Q: The target is the proteolytic subunit of the ATP-dependent Clp protease from Sphingomonadaceae.

Target sequence: MSEILIYGIVGDSWDGLDAATLVPMISAGDDDLDVRINSPGGYVMEGLAIYNAIIRAAASGRKVTCHIDGLAASMGSVIAMAGSEIVMADNALMMIQKPRI

Starting nanobody, numbered sequentially like the target: QVQLVESGGGLVRTGGSLRLSCAASGSSFDIFAFKWYRQAPGLQREWIATILSDGETYYASSVEGRFTGSRENEETVYLYLNNLEPEDTAVYYCEVEIRFSGESYWGQGTQVTVSS

Co-folded model of the target and the binder:
Amino acid sequence: MSEILIYGIVGDSWDGLDAATLVPMISAGDDDLDVRINSPGGYVMEGLAIYNAIIRAAASGRKVTCHIDGLAASMGSVIAMAGSEIVMADNALMMIQKPRI
Amino acid sequence: QVQLVESGGGLVRTGGSLRLSCAASGSSFDIFAFKWYRQAPGLQREWIATILSDGETYYASSVEGRFTGSRENEETVYLYLNNLEPEDTAVYYCEVEIRFSGESYWGQGTQVTVSS
């Protein structure tokens, strides 16, 4: 089981939350994936690349669970929607957005 | 509860083709994906194809180019098996994953046997 933390601004390369860092981590391996989210959002195109990588993982026979550990808003909520399962901590907050087009 | 019915398996010669179908019934749930797996005797179950709810398809490298998934409607998908080889002999299973809950439902499987 693999685990990825998206704690902070989506696309922020200083914290390793850019697509160039996260996409290879998501794509590596074939085991089930936990994506843990505490994010107010961030850069839209970085977020879409990360979202699409999680979709590919979930479509490949891996179980992908997105955990909302604190906040999932804006691009953070979009990313959470890529998992086939979403699990929220008791006091977590989510603003759910469906990907358009 | 979602119930799945697979069909279309059978005996074919090397180079032959089959069409498998998977029909979900009783579904008022938001389906994330239909997934196809196969299991040959003595081996672990292998993921081979996925058809997402928007119709996008994904394939394992072992079958890409030979197998094609398609969506007939919201409850039914097909898997076209072309250029079959004896190594494709397996029980083929369909799985439905429900969006958000992550619940999985499985069919009983359909046997595909490829003779030389």

A: All structures and binding changes here are computed predictions, not measurements.

Q: The first mutant carries Y58I and S101I. The binder's Y58, in CDR2, rests against target R56 and A59, while its S101, in CDR3, grazes target S84 and E85. Should I worry about binding?

A: Yes, it is predicted to worsen greatly, so the start remains the running best. No reliable bound arrangement emerges. Isoleucine may lack the ring's reach at 58, but either replacement could be responsible.

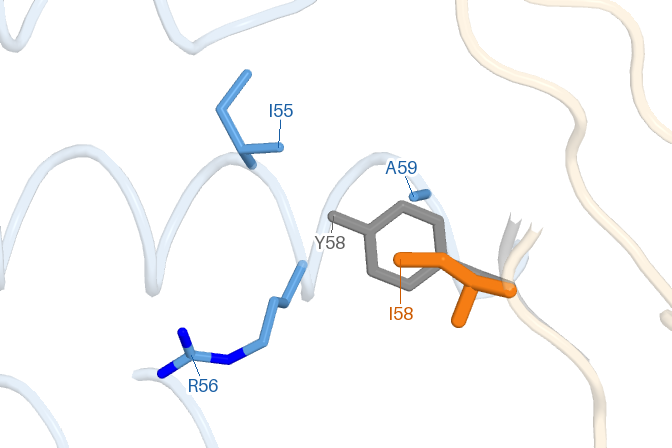
Y58I overlaid on the earlier pose near target I55, R56 and A59, with the old side chain gray, the new one orange and target residues blue. Only one of the repeated predictions is pictured each time, with dashes for its possible hydrogen bonds; the text counts only contacts that most of the models share.

Q: In CDR3, F100 lies against target M81 and I86 and pairs backbones with S84 and I86, while G102's backbone hydrogen-bonds to target K63. Does F100E with G102K improve recognition?

A: No, predicted recognition falls sharply, and the start stays. The complex cannot be placed with confidence. Glutamate probably suits that greasy patch poorly, and lysine may crowd the loop or repel target K63.

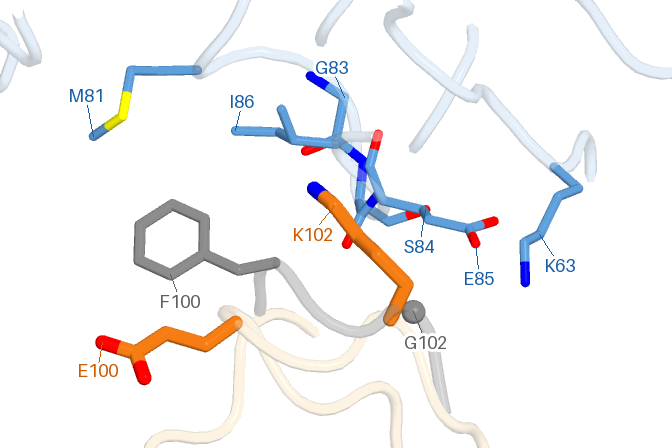
F100E and G102K overlaid on the earlier pose near target K63, M81, S84 and I86.

Q: K35, in CDR1, hydrogen-bonds to the backbone of target A58, and L52, in CDR2, only brushes target I55 and A59. How do K35R and L52F affect the favourability of binding?

A: It is predicted to rise, making this the running best. R35 bonds to the backbones of target A58 and A59 and touches G61, while F52 covers I55, A58 and A59. Elsewhere, binder F32 gains contact with target A82, and binder E97 with target S84. Framework W47 trades contact with target G61 for a bond to A59's backbone. Arginine's branched hydrogen-bond donors and phenylalanine's broad face could both help, though their shares are unclear.

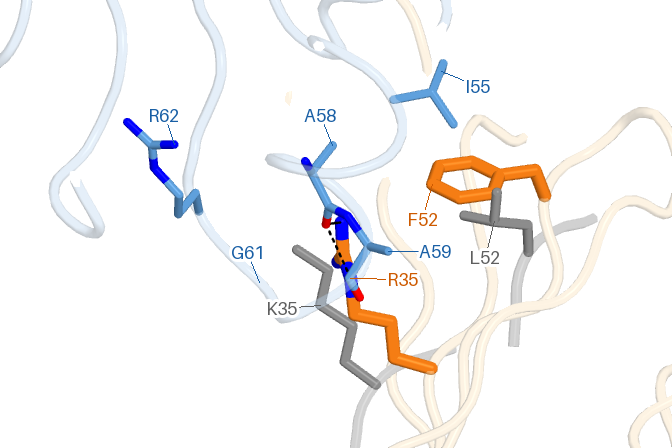
K35R and L52F beside target I55, A58, A59 and G61.

Q: Now R35 holds the backbones of target A58 and A59, and S101 still skims target S84 and E85. How would you describe the impact of R35W with S101H?

A: Strongly negative, by prediction, so neither is kept. The binding geometry becomes uncertain. Tryptophan is rigid and probably cannot reproduce arginine's hydrogen bonds, though histidine may contribute too.

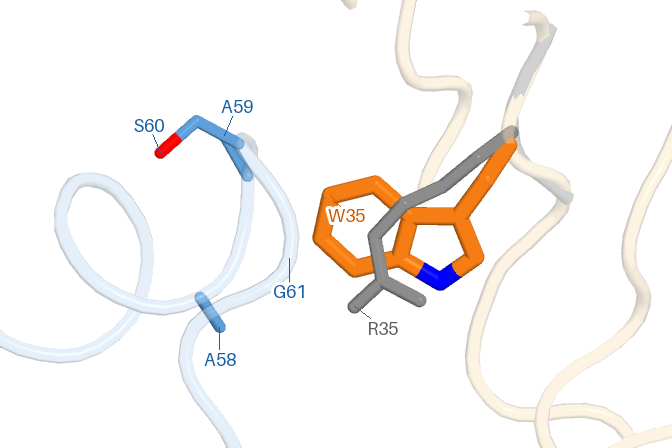
R35W overlaid on the earlier pose near target A58, A59, S60 and G61.

Q: F52 covers target I55, A58 and A59, and G102 pairs backbones with target S84. Is F52W with G102D affinity-enhancing, affinity-reducing or neutral?

A: It is predicted to reduce affinity greatly, and is dropped. There is no dependable pose to inspect. Tryptophan may be too large against the helix, or the close backbone pairing may need glycine.

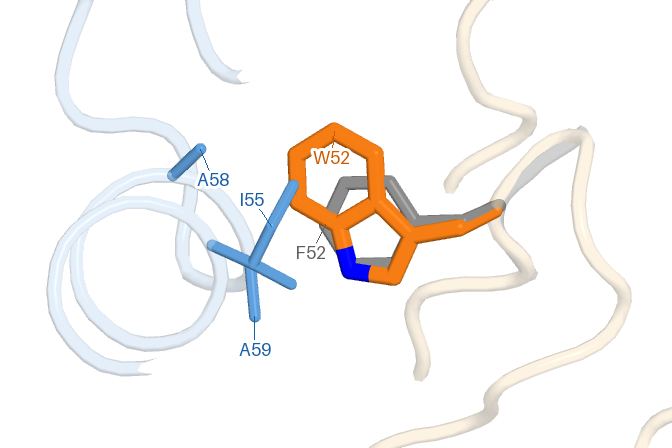
F52W overlaid on the earlier pose near target I55, A58 and A59.

Q: F32, in CDR1, sits against target A58, A82, G83 and S84, while I98, in CDR3, hardly reaches target S84. Up, down or flat after F32L and I98L?

A: Far down in the prediction, leaving the running best unchanged. No convincing complex forms. A flat ring may cover those small residues better than leucine does, although I98L could also disturb CDR3.

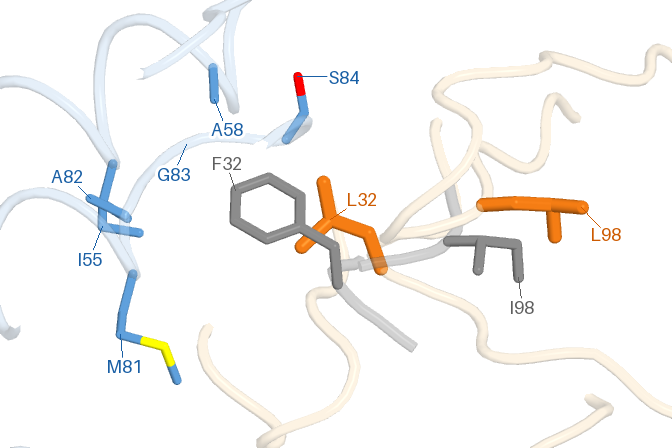
F32L and I98L beside target A58, A82, G83 and S84.

Q: R35A alters the residue bonded to target A58 and A59, and comes with I98L at the edge of target S84. Is that cause for concern?

A: Yes, expected binding is much weaker, and both are discarded. The pose is unresolved. Alanine has no side-chain donors for the target's backbone, a plausible cause, but I98L's effect cannot be separated out.

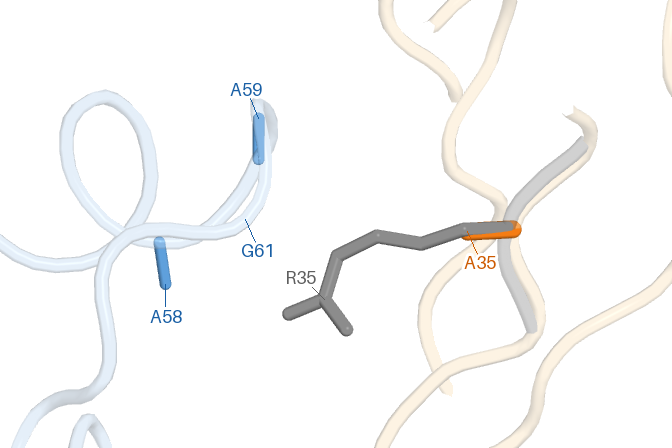
R35A overlaid on the earlier pose near target A58, A59 and G61.

Q: T50, in CDR2, touches target A59 and hydrogen-bonds to its backbone. Does T50A improve recognition when paired with F32L, at the ring lying on target A58 and A82 through S84?

A: No, modelled recognition is far poorer, so the running best stands. The nanobody finds no trustworthy placement. Losing threonine's hydroxyl and the ring together could loosen both sides of the site.

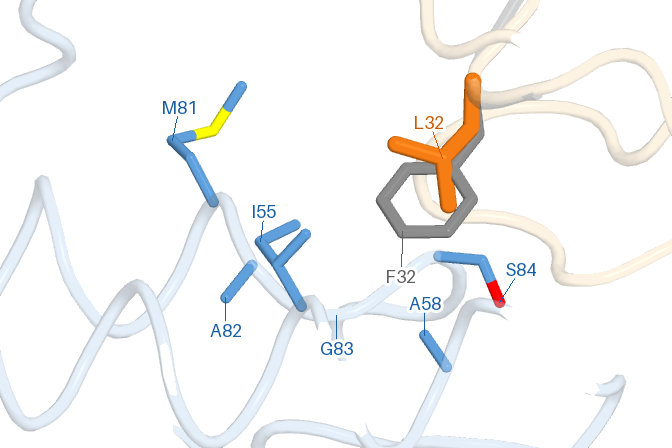
F32L overlaid on the earlier pose near target A58, A82, G83 and S84.

Q: E97, in CDR3, touches and hydrogen-bonds to target S84, which F32 also contacts. What do F32H and E97S do to the favourability of binding?

A: It drops steeply in the prediction, and neither carries forward. The new contacts are too uncertain to describe. Histidine is smaller and more polar than phenylalanine, and serine may be too short to reach target S84.

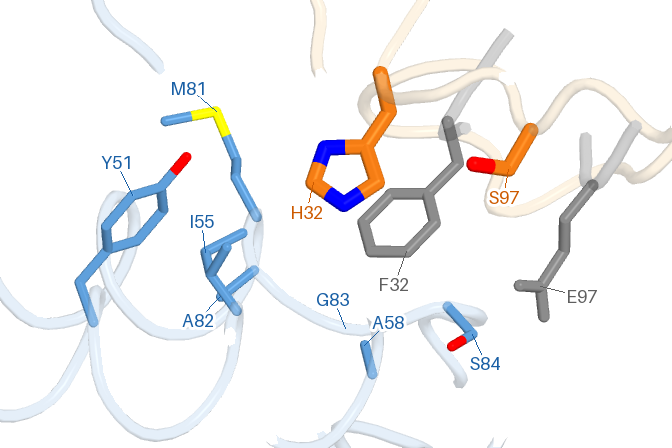
F32H and E97S beside target A58, A82, G83 and S84.

Q: What is the impact of F32L with G102V, changing the ring over target A82 through S84 and the glycine paired with S84's backbone?

A: Most likely very negative, so the mutant is set aside. No clear docking is predicted. Branched valine may strain the loop, but every mutant containing F32L has fared badly, so valine cannot be singled out.

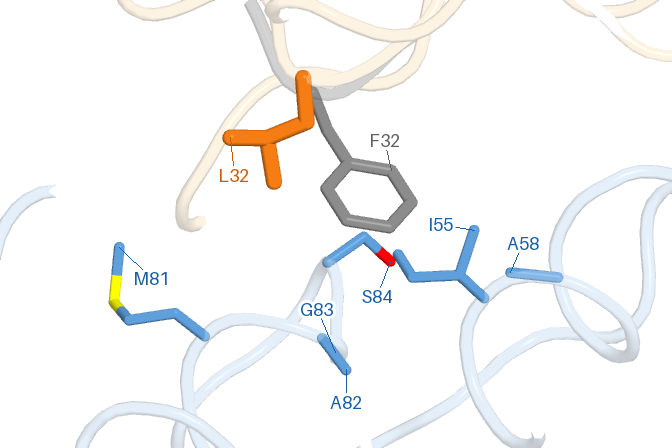
F32L overlaid on the earlier pose beside target I55, A58, A82 and S84.

Q: In the running best, Y58 spans target I55, R56 and A59, and S101 lightly touches target S84 and E85. How would you categorise Y58P with S101Y?

A: As strongly affinity-reducing, by prediction, and it is not kept. The bound orientation is unreliable. Proline removes the aromatic face and may distort the binder's backbone, while tyrosine at 101 could crowd CDR3.

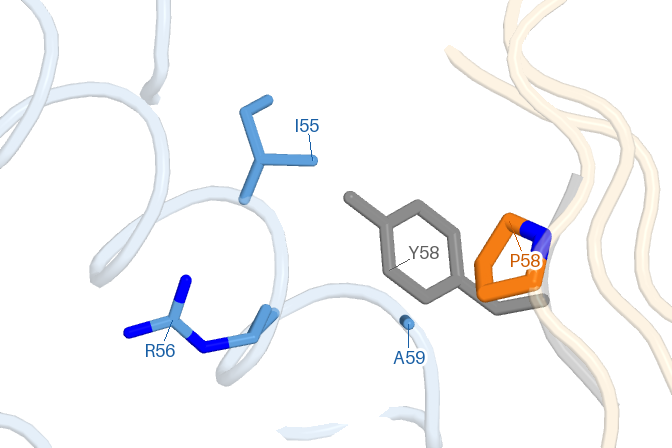
Y58P beside target I55, R56 and A59.

Q: F34, in CDR1, has no lasting target contact, whereas F100 rests on target M81 and I86 and pairs backbones with S84 and I86. Up, down or flat after F34M and F100Y?

A: Predicted binding goes up, and this becomes the running best. Y100 keeps the same packing and backbone bonds, and M34 likewise makes no steady contact. The contacts do not explain the gain, which could come from either replacement.

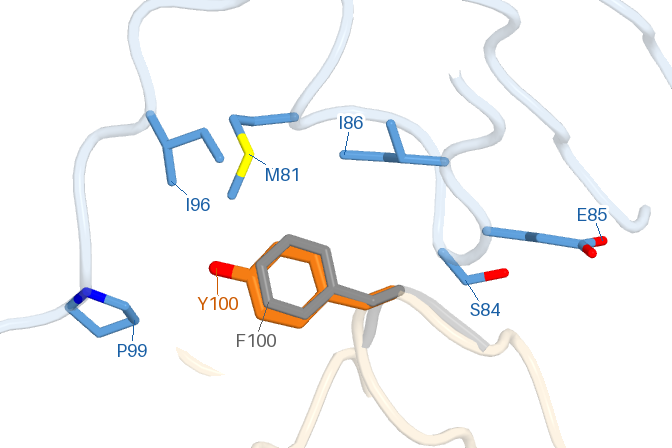
F100Y beside target M81, S84, E85 and I86.

Q: F32 lies on target A58 and A82 through S84, and R35 bonds to target A58 and A59 and touches G61. Should F32Y with R35K worry me?

A: Yes, binding is predicted to worsen, so both are dropped. Y32 keeps its packing and adds a bond to target A82's backbone, but K35 holds only A58. Binder Y58 loses target R56, and binder R99 loses its packing and backbone bond at target M81. Lysine's shorter reach may outweigh the added bond, though tyrosine could itself shift the fit.

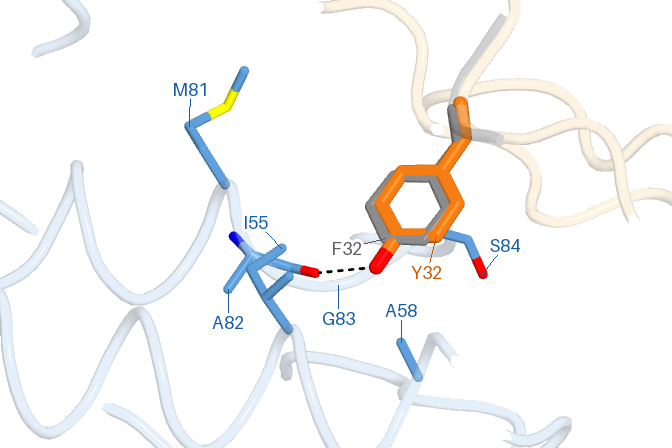
F32Y beside target A58, A82, G83 and S84.

Q: Does recognition improve with R35K and Y100G, altering the arginine on target A58, A59 and G61 and the ring on target M81 and I86?

A: No, it is predicted to decline, and the running best holds. G100 preserves the backbone pairing with target S84 and I86 but loses the packing. K35 again reaches only target A58, and binder R99 again lets go of target M81. The pairing apparently survives without a ring, while the repeated losses point tentatively to R35K.

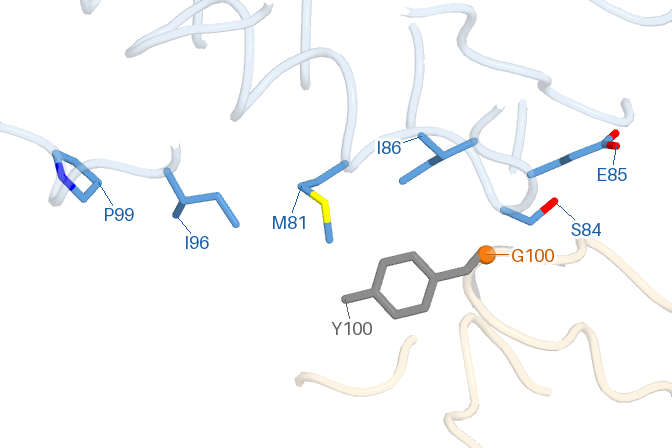
Y100G beside target M81, S84, E85 and I86.

Q: Y58 covers target I55, R56 and A59, while Y100 packs against target M81 and I86 and pairs with the neighbouring backbone. How do Y58R and Y100P affect the favourability of binding?

A: Computed favourability falls heavily, and neither is retained. No credible pose remains. Proline lacks the backbone NH that such pairing typically uses, and arginine would bring positive charge near target R56.

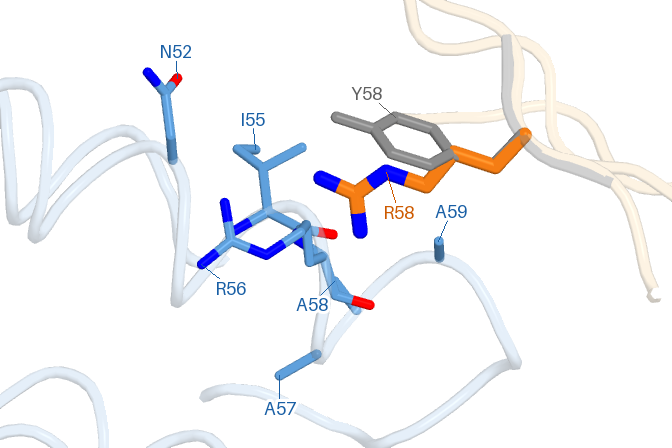
Y58R overlaid on the earlier pose near target I55, R56 and A59.

Q: What about the impact of Y58V, at the ring on target I55, R56 and A59, together with S101N, at the fringe of target S84 and E85?

A: Strongly negative in the prediction, so the running best is unchanged. V58 touches only target A59, while N101 remains as marginal as serine. Lost coverage of the helix is the likelier cause, although every replacement at 58 comes with another change.

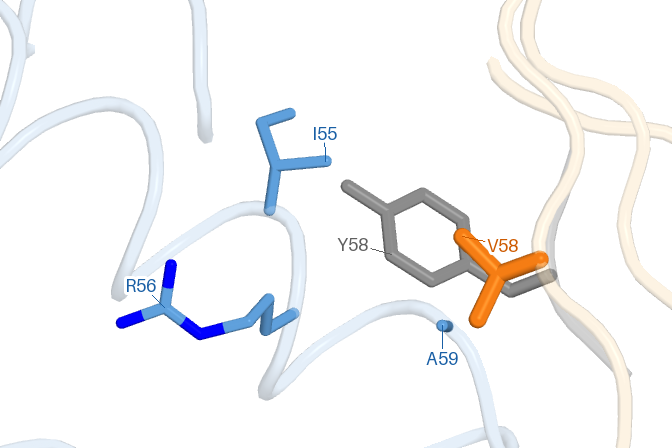
Y58V beside target I55, R56 and A59.

Q: Which design is best overall?

A: The one carrying F34M, K35R, L52F and F100Y. It is predicted to bind far better than the start, with a confidently modelled interface.

Final sequence: QVQLVESGGGLVRTGGSLRLSCAASGSSFDIFAMRWYRQAPGLQREWIATIFSDGETYYASSVEGRFTGSRENEETVYLYLNNLEPEDTAVYYCEVEIRYSGESYWGQGTQVTVSS

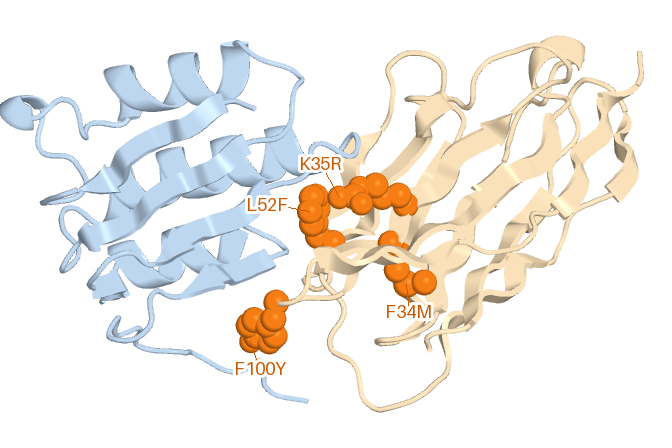
The final complex, with the target pale blue, the binder pale orange and side chains that differ from the start as orange spheres.

Q: What does this target want from a binder?

A: The predictions favor aromatic cover and hydrogen bonds to exposed backbone. Along the target's I55 to A59 helix, that means binder F52 and Y58 for packing, with R35, W47 and T50 bonding to the backbone at its end. Binder F32 bridges target A58 and the stretch from A82 to S84.

In CDR3, the predictions favor a ring at 100 against target M81 and I86, with a backbone free to pair with S84 and I86. Binder E97 bonds to target S84, R99 holds target M81, and glycine at 102 lets the backbone approach target K63 and S84.

They disfavor mutants that remove the ring at 58, put leucine or histidine at 32, replace R35, place charge or proline at 100, or add a side chain at 102. Because replacements come in pairs throughout, these preferences for individual positions remain inferences.